# Editing a nanobody against a Nocardioides winged helix-turn-helix protein

The target is a winged helix-turn-helix domain-containing protein from Nocardioides, possibly just one domain of it.

Target sequence: MDGVDPFDGHVWTLASGGDGILEVNAVRFDPATCRVWVDLEERPRLPPKQARMLGYLMANAGRVVSREELMLRVWRHRTWTSTKTVDVHVQWLRRSLGDTAEPRRFLTTVWGRGYRFELGTAPTTATAP

Starting nanobody, numbered sequentially along the chain: QVQLQESGGGLVQAGGSLRLSCAASGTLDDFLLTGWYRQAPGKERELVAGILLNDRTNYADSVKSRFTISRDNAKNTVYLQMNSLKPEDTAVYYCAALDVFTLRFDYWGQGTQVTVSS

The predicted pose of the binder on its target:
């Protein structure tokens, strides 16, 4: 079943207020301003690192992105002793998006592999935002 | 540093087809979104098609079903296949890319003219 998606499944839109705005699932994100909306309601502007992470994950929606890939692309680190900072930032991003309840609406941990931004699924009456 | 170069524009009769190419001097993996903009005389520039890192695409309503964007990572090239062309598609077409790190459209081609005659 299709998930709840106020943007009709579009990955991004040309008509809703700016160029390059990403829209996946119930999340709309403007990379140029770091502004974010969930269920069409604007939330506080994202700090830069959370914005880069969200942009990268939304642009790769549906694909599992490893912690190592996130370190390279979001932090531009080619070497590291730990990827724990990725986990911490995912936790902060979940809070920023209101994605705090299981099962996650947007940011899923794929154990042993990394993180996935969810494309959204067919709606059921039991699915909560 | 990274450069985008468009090609494939030209003159075509209404109902015809063209394929635009946008070759990047670096890897397409550095862009969250690569897209095609167009600007007709006297009008504001508009984004007509885009492709994300995961190959998902979107289109302006005015070109949906007629235009197809695609990419070839081996060639670091993005394509716009334009079918069933109409005079209102006449514009300069620009390739542009949203940088994964800066989150801005930092990269633009010089543009290629598409003219559709009735």
């Amino acid at each position: 079943m299709d998930g709840v998606d106020p943007f009709d499944g579009h990955v991004w839109t040309l008509a809703s207020g700016g160029d390059g705005i990403l829209e996946v699932n119930a999340v709309r994100f403007d990379p140029a301003t770091c502004r974010v909306w969930v269920d069409l309601e604007e939330r506080p502007r994202l700090p830069p690192k959370q914005a880069r992470m969200l942009g990268y994950l939304m642009a790769n929606a549906g694909r599992v992105v490893s912690r190592e890939e996130l370190m390279l692309r979001v932090w531009r680190h080619r070497t590291w002793t730990s990827t724990k900072t990725v986990d911490v930032h995912v936790q902060w991003l979940r809070r920023s998006l209101g994605d705090t309840a299981e099962p996650r609406r947007f940011l899923t941990t794929v154990w042993g592999r990394g993180y996935r931004f969810e494309l959204g699924t067919a709606p059921t009456t039991a699915t909560a935002p | 540093q990274v450069q985008l170069q468009e090609s494939g524009g030209g003159l075509v009769q209404a109902g015809g087809s063209l394929r635009l190419s946008c070759a990047a001097s670096g890897t397409l993996d550095d862009f969250l979104l690569t897209g095609w903009y167009r600007q007709a005389p006297g009008k504001e520039r508009e984004l007509v098609a885009g492709i994300l890192l995961n190959d998902r695409t979107n289109y302006a309503d005015s070109v949906k079903s007629r235009f197809t964007i695609s990419r070839d990572n081996a060639k670091n090239t993005v394509y716009l296949q334009m079918n069933s062309l109409k005079p209102e598609d006449t514009a300069v077409y620009y390739c542009a890319a949203l940088d994964v790190f800066t989150l801005r459209f930092d990269y633009w081609g010089q543009g290629t003219q598409v003219t559709v005659s009735s």

All structures and outcomes described here were computed by a model, not measured in an experiment.

## L98Y and F101Y

The first variant combined L98Y and F101Y, both in CDR3, and was predicted to bind far more weakly than the starting design. In the starting design, the binder's L98 rested against the target's P31, while F101 lay against the target's R52 and R76 and hydrogen-bonded to R52 through its backbone.

With both tyrosines in place, the model could not settle on a binding arrangement. Each edit added a hydroxyl, and L98Y also added considerable bulk, so crowding or a buried polar group may have been responsible. Neither edit could be blamed individually, and both were dropped.

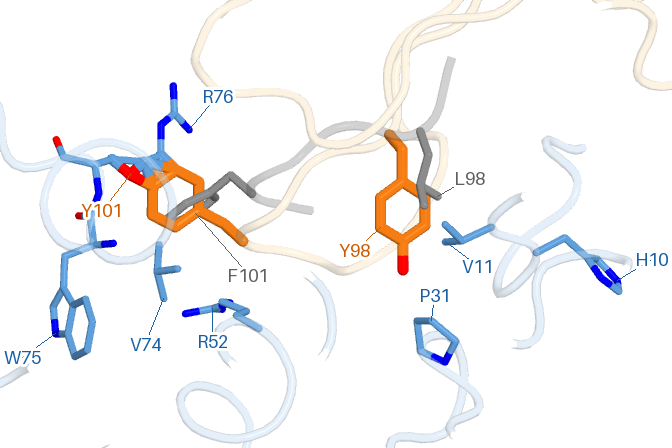
L98Y and F101Y are shown with old side chains in gray, new ones in orange and target residues, including P31, R52 and R76, in blue. The close-ups each come from a single predicted structure, whose polar contacts are dashed; a bond that most other predictions lack is treated as absent in the text.

## D30N

The CDR1 edit D30N left predicted binding about the same. The binder's D30 had formed a salt bridge with the target's R73, and asparagine replaced it with a hydrogen bond to the same arginine. Elsewhere, the framework residue Y37 gained contact with the target's G18, including a hydrogen bond to its backbone.

A neutral polar partner therefore seemed adequate for R73, although the new Y37 contact may have offset a cost of losing the charge. The starting design remained the best design so far.

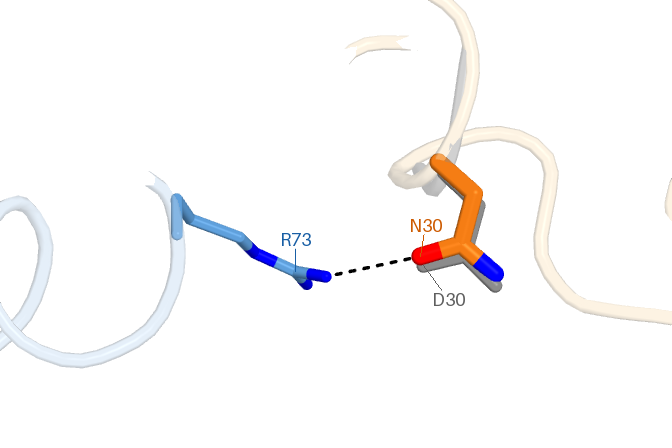
D30N is shown beside the target's R73.

## F105W

F105W, in CDR3, was predicted to strengthen binding. The phenylalanine had lain against D19 and G20 in a target loop, whereas the tryptophan touched only D19. Other binder residues moved into contact with that loop, with L33 reaching G20 and the framework residue L47 reaching D19.

The benefit may thus have been indirect, with the larger ring changing how the neighboring binder surface met the loop. F105W was carried forward into the best design so far.

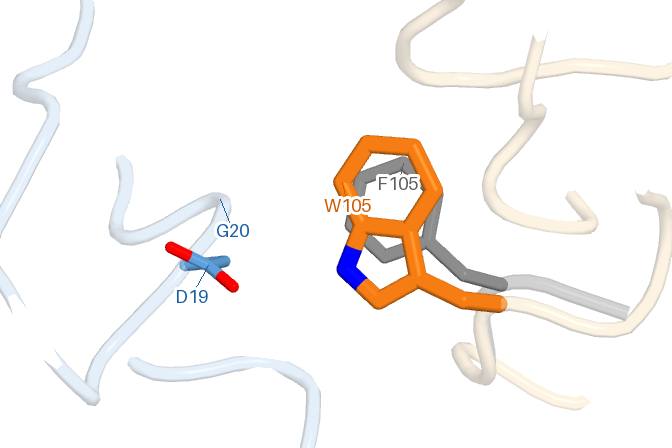
F105W is shown with the target's D19 and G20.

## L52Y

With L52Y in CDR2, the nanobody was expected to be a much weaker binder than the best design so far. The leucine had sat between the target's V11, in a loop, and A59, on a helix. The tyrosine variant yielded no reliable complex.

Valine and alanine offer small nonpolar surfaces that suit a leucine. A long, rigid ring ending in a hydroxyl was probably too much for the space between them. L52 was retained.

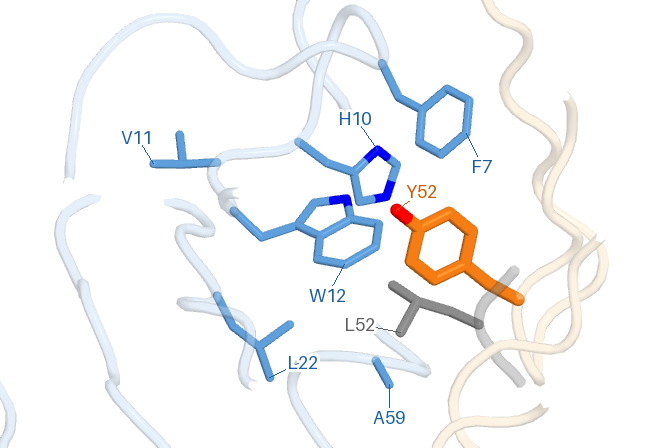
L52Y is shown among target residues including V11, W12, L22 and A59.

## L103Y

The CDR3 edit L103Y ranked far lower than the best design so far. The binder's L103 had fitted against the target's P31 and the helical residues A51 and R52, bridging a loop and a helix. After the edit, the model was unsure where the nanobody would sit.

Proline, alanine and the hydrocarbon stem of arginine can make a snug seat for an aliphatic side chain. Tyrosine plausibly overfilled it or put its hydroxyl where it had no partner, and the edit was discarded.

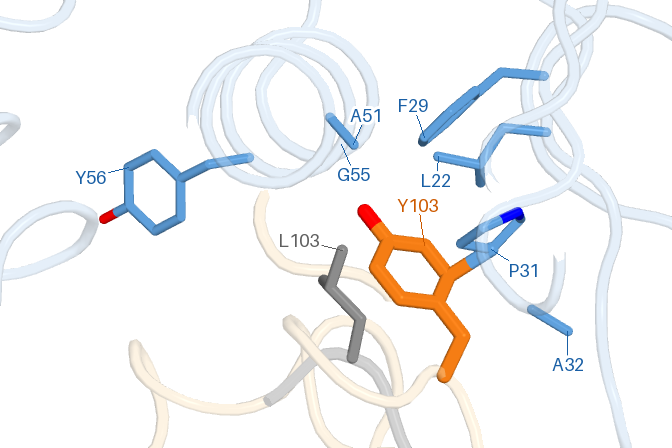
L103Y is shown with nearby target residues including F29, P31, A51 and G55.

## G50N

G50N, in CDR2, made no appreciable difference to predicted binding. The glycine had only grazed the target's W12, and the asparagine made a similarly marginal contact with D19. The nanobody shifted on the target, and the binder's L32 lost contact with Y56, L33 lost W12, and Y37 lost a hydrogen bond to D19.

The contacts did not explain why these losses cost so little. With no gain from the added side chain, the best design so far kept G50.

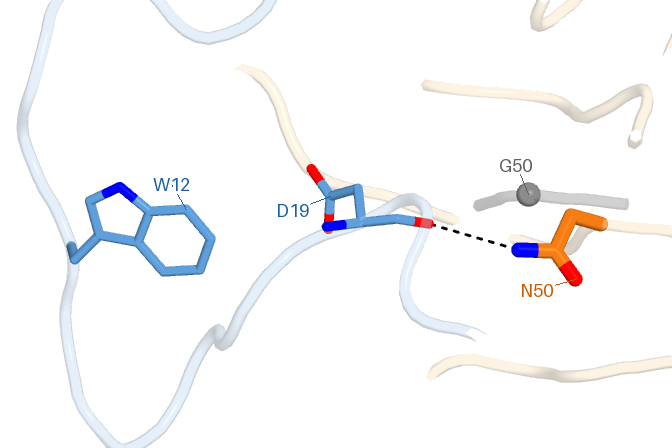
G50N is shown with the target's W12 and D19.

## N58I

Another CDR2 edit, N58I, was predicted to diminish binding sharply. The asparagine had touched the target's W12 and hydrogen-bonded to its backbone. Isoleucine still touched W12 and also reached L14, but its side chain could not form that bond. Elsewhere, the binder's L33 came away from W12 and G20, and Y37 no longer rested against D19.

The hydrogen bond may have helped position this side of the nanobody against the target's loops, or the branched isoleucine may have displaced it. Extra hydrophobic contact did not compensate, and N58 stayed.

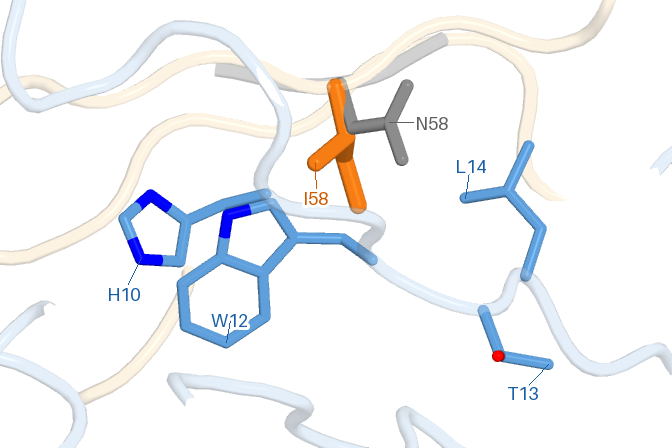
N58I is shown beside the target's H10, W12, T13 and L14.

## L33I

The variant carrying L33I in CDR1 was predicted to bind more tightly than the best design so far. Leucine had contacted the target's W12 and G20. Isoleucine kept G20 and exchanged W12 for L22, which lies on a target strand.

The two side chains have the same size and similar hydrophobicity, so shape was the likely cause. Isoleucine branches closer to the backbone, which may have given a closer fit over G20 and L22. The edit joined F105W in the best design so far.

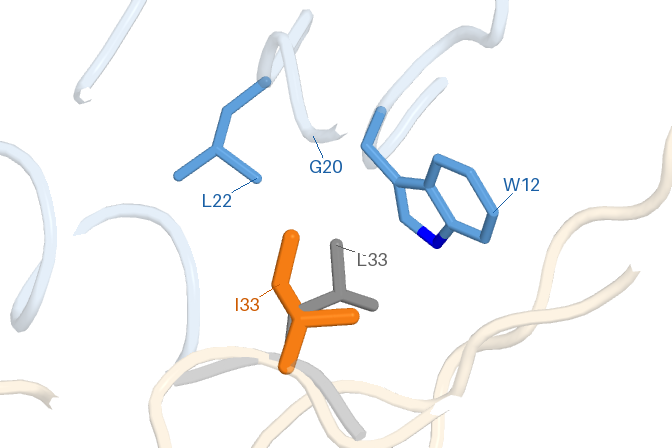
L33I is shown with the target's W12, G20 and L22.

## T57A and F101I

Together, T57A in CDR2 and F101I in CDR3 were predicted to boost binding. The binder's T57 had only brushed the target's W12, and alanine had no consistent contact with the target. I101 preserved the backbone hydrogen bond to R52 and the contacts with R52 and R76, and it also reached V74. In CDR1, the binder's D29 gained a salt bridge with the target's R73.

A branched aliphatic side chain may have nestled between the valine and the arginine stems better than a flat ring. However, neither edit was tested alone, so the gain could be credited only to the pair. Both were carried forward.

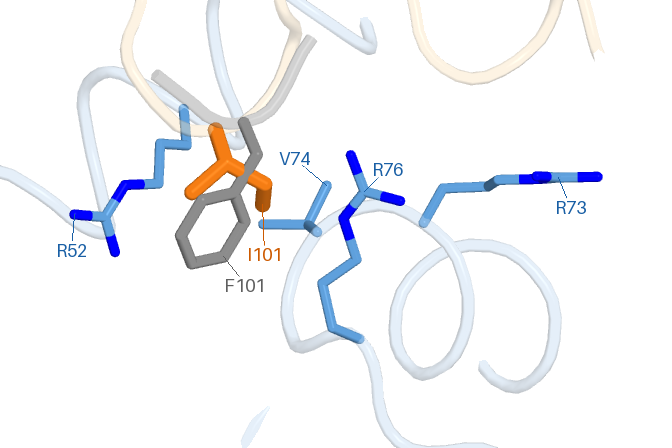
F101I is shown among the target's R52, R73, V74 and R76.

## R56T

R56T, in CDR2, ranked about level with the best design so far. The binder's arginine had made only glancing contact with the target's V11, W12 and L119, and threonine retained a faint contact with W12.

Losing both length and positive charge without a clear effect suggested that this position contributed little to the interface. The edit was not adopted.

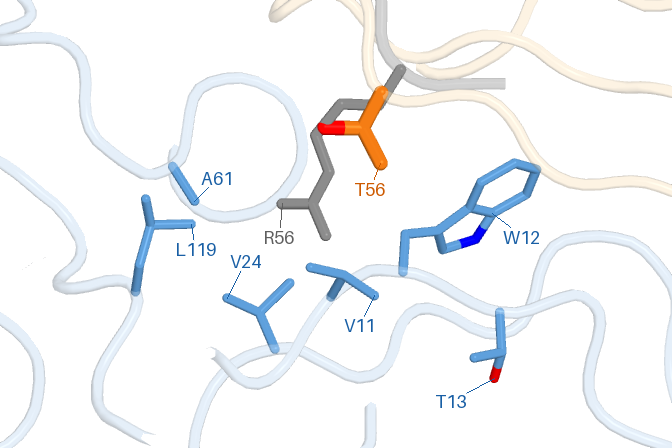
R56T is shown with target residues including V11, W12 and L119.

## L32Y and L53V

Pairing L32Y in CDR1 with L53V in CDR2 was predicted to weaken binding greatly. Both leucines had rested on the same target helix, L32 against G55 and Y56, and L53 against Y56, A59 and N60. L53 had also shared a backbone-to-backbone hydrogen bond with A59. No dependable binding mode emerged for the variant.

Tyrosine may have crowded the helix, while the shorter valine may have covered less of it. Their effects could not be separated, and both leucines were kept.

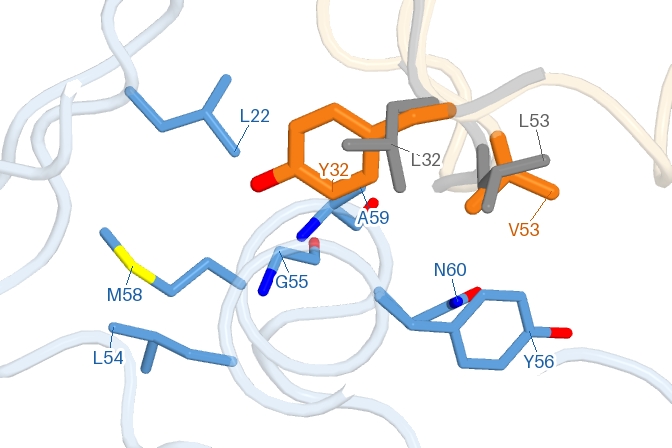
L32Y and L53V are shown with the variant laid onto the earlier design's pose, near the target's G55, Y56, A59 and N60.

## L32P and V100T

A variant with L32P in CDR1 and V100T in CDR3 ranked far below the best design so far. The binder's L32 had covered the target's G55 and Y56, and V100 had also leaned on Y56. The model could not place this variant with any certainty.

Proline shortens the side chain's reach and constrains the backbone, while threonine swaps one of valine's methyl groups for a hydroxyl. Either could have disturbed the nonpolar surface around the target's Y56. Neither was carried forward.

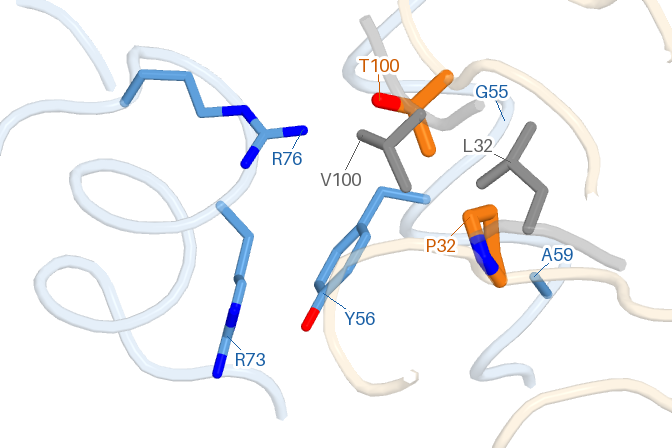
L32P and V100T are shown with the variant laid onto the earlier design's pose, near the target's G55, Y56 and A59.

## L32F

On its own, L32F was expected to make the nanobody a far weaker binder. The leucine's contacts with the target's G55 and Y56 gave way to a prediction with no well-defined interface.

Phenylalanine is hydrophobic and has no hydroxyl, so its size or shape was the likelier problem. The missing side chain at the target's G55 may leave a hollow that accepts leucine but not a ring. This reading also fitted the earlier variant containing L32Y. The best design so far was unchanged.

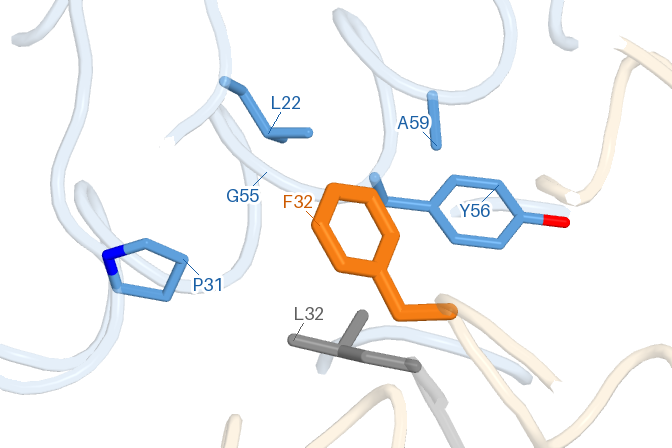
L32F is shown with the target's L22, P31, G55, Y56 and A59.

## L32I

L32I left the expected binding strength essentially unchanged. Like leucine, isoleucine touched the target's G55, but it contacted L22 in place of Y56.

One nonpolar contact apparently substituted for another. Taken together, the variants at position 32 suggested a site suited to a leucine-sized aliphatic side chain, with some freedom in its branching. L32 was retained.

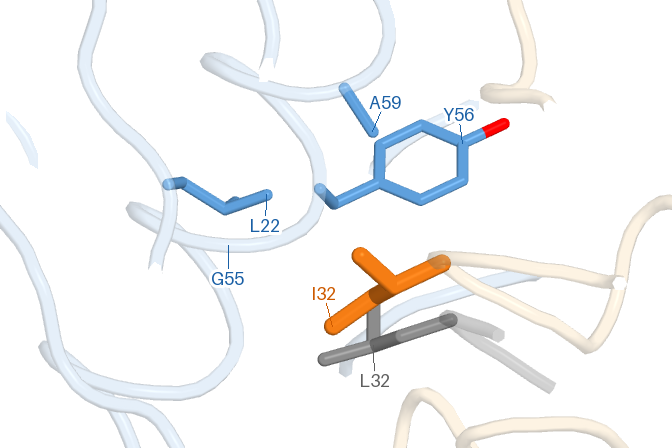
L32I is shown with the target's L22, G55, Y56 and A59.

## L98H

The CDR3 edit L98H was predicted to make the nanobody bind much more weakly than the best design so far. Histidine still touched the target's P31, as leucine had. The losses appeared in the binder's framework, where Y37 and L47 both came away from the target's D19 and Y37 lost its hydrogen bond to it.

A polar ring here may have disturbed the fit against the neighboring D19 loop. That would also be consistent with the variant containing L98Y, although that one included a second edit. L98H was rejected.

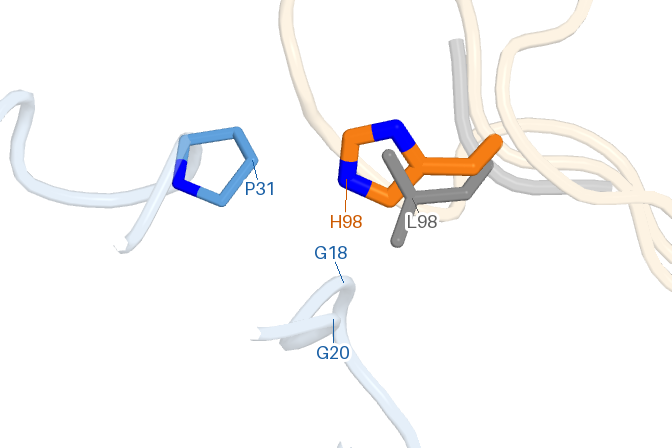
L98H is shown with the old binder laid onto the new pose, beside the target's G18, G20 and P31.

## The final design

The best design overall carried L33I, T57A, F101I and F105W. It was predicted to bind far more tightly than the starting nanobody, and its interface was modelled with confidence.

Final sequence: QVQLQESGGGLVQAGGSLRLSCAASGTLDDFLITGWYRQAPGKERELVAGILLNDRANYADSVKSRFTISRDNAKNTVYLQMNSLKPEDTAVYYCAALDVITLRWDYWGQGTQVTVSS

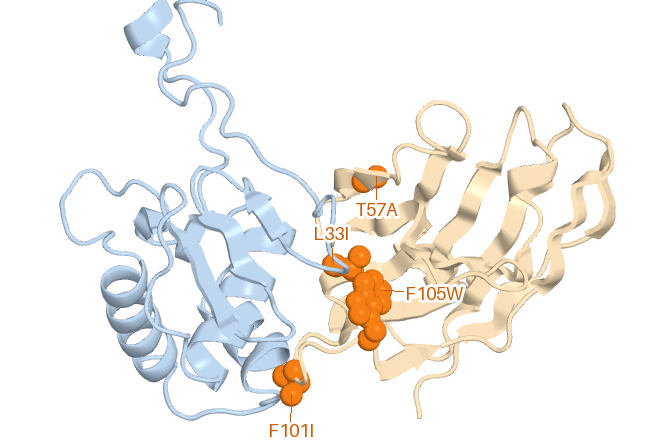
The final complex is shown with the target in pale blue, the binder in pale orange and side chains that differ from the start as orange spheres.

## What this target wants from a binder

The predictions favored medium-sized aliphatic side chains along the target helix spanning A51 to N60 and beside the nearby L22 and P31. The binder's L32, I33, L52, L53, L98, V100, I101 and L103 supplied that surface. Isoleucine ranked above leucine at 33, level with it at 32, and was part of a favorable pair at 101.

Polar contacts surrounded this core. The binder's D29 and D30 formed salt bridges with the target's R73, and D30 also paired with R76, although asparagine was tolerated at 30. L53 and N54 bonded to the backbone of the target's A59, and the backbone of I101 bonded to R52. The framework residues Y37 and L47 held the target's D19. The predictions also favored tryptophan over phenylalanine at 105 and asparagine over isoleucine at 58, though neither position was among the final design's main contacts. Edits at 50 and 56 mattered little.

Above all, the predictions argued against replacing the core leucines with rings, as L32F, L52Y, L98H and L103Y each ranked far lower on its own. They favored keeping those side chains aliphatic and refining their shape to match the target.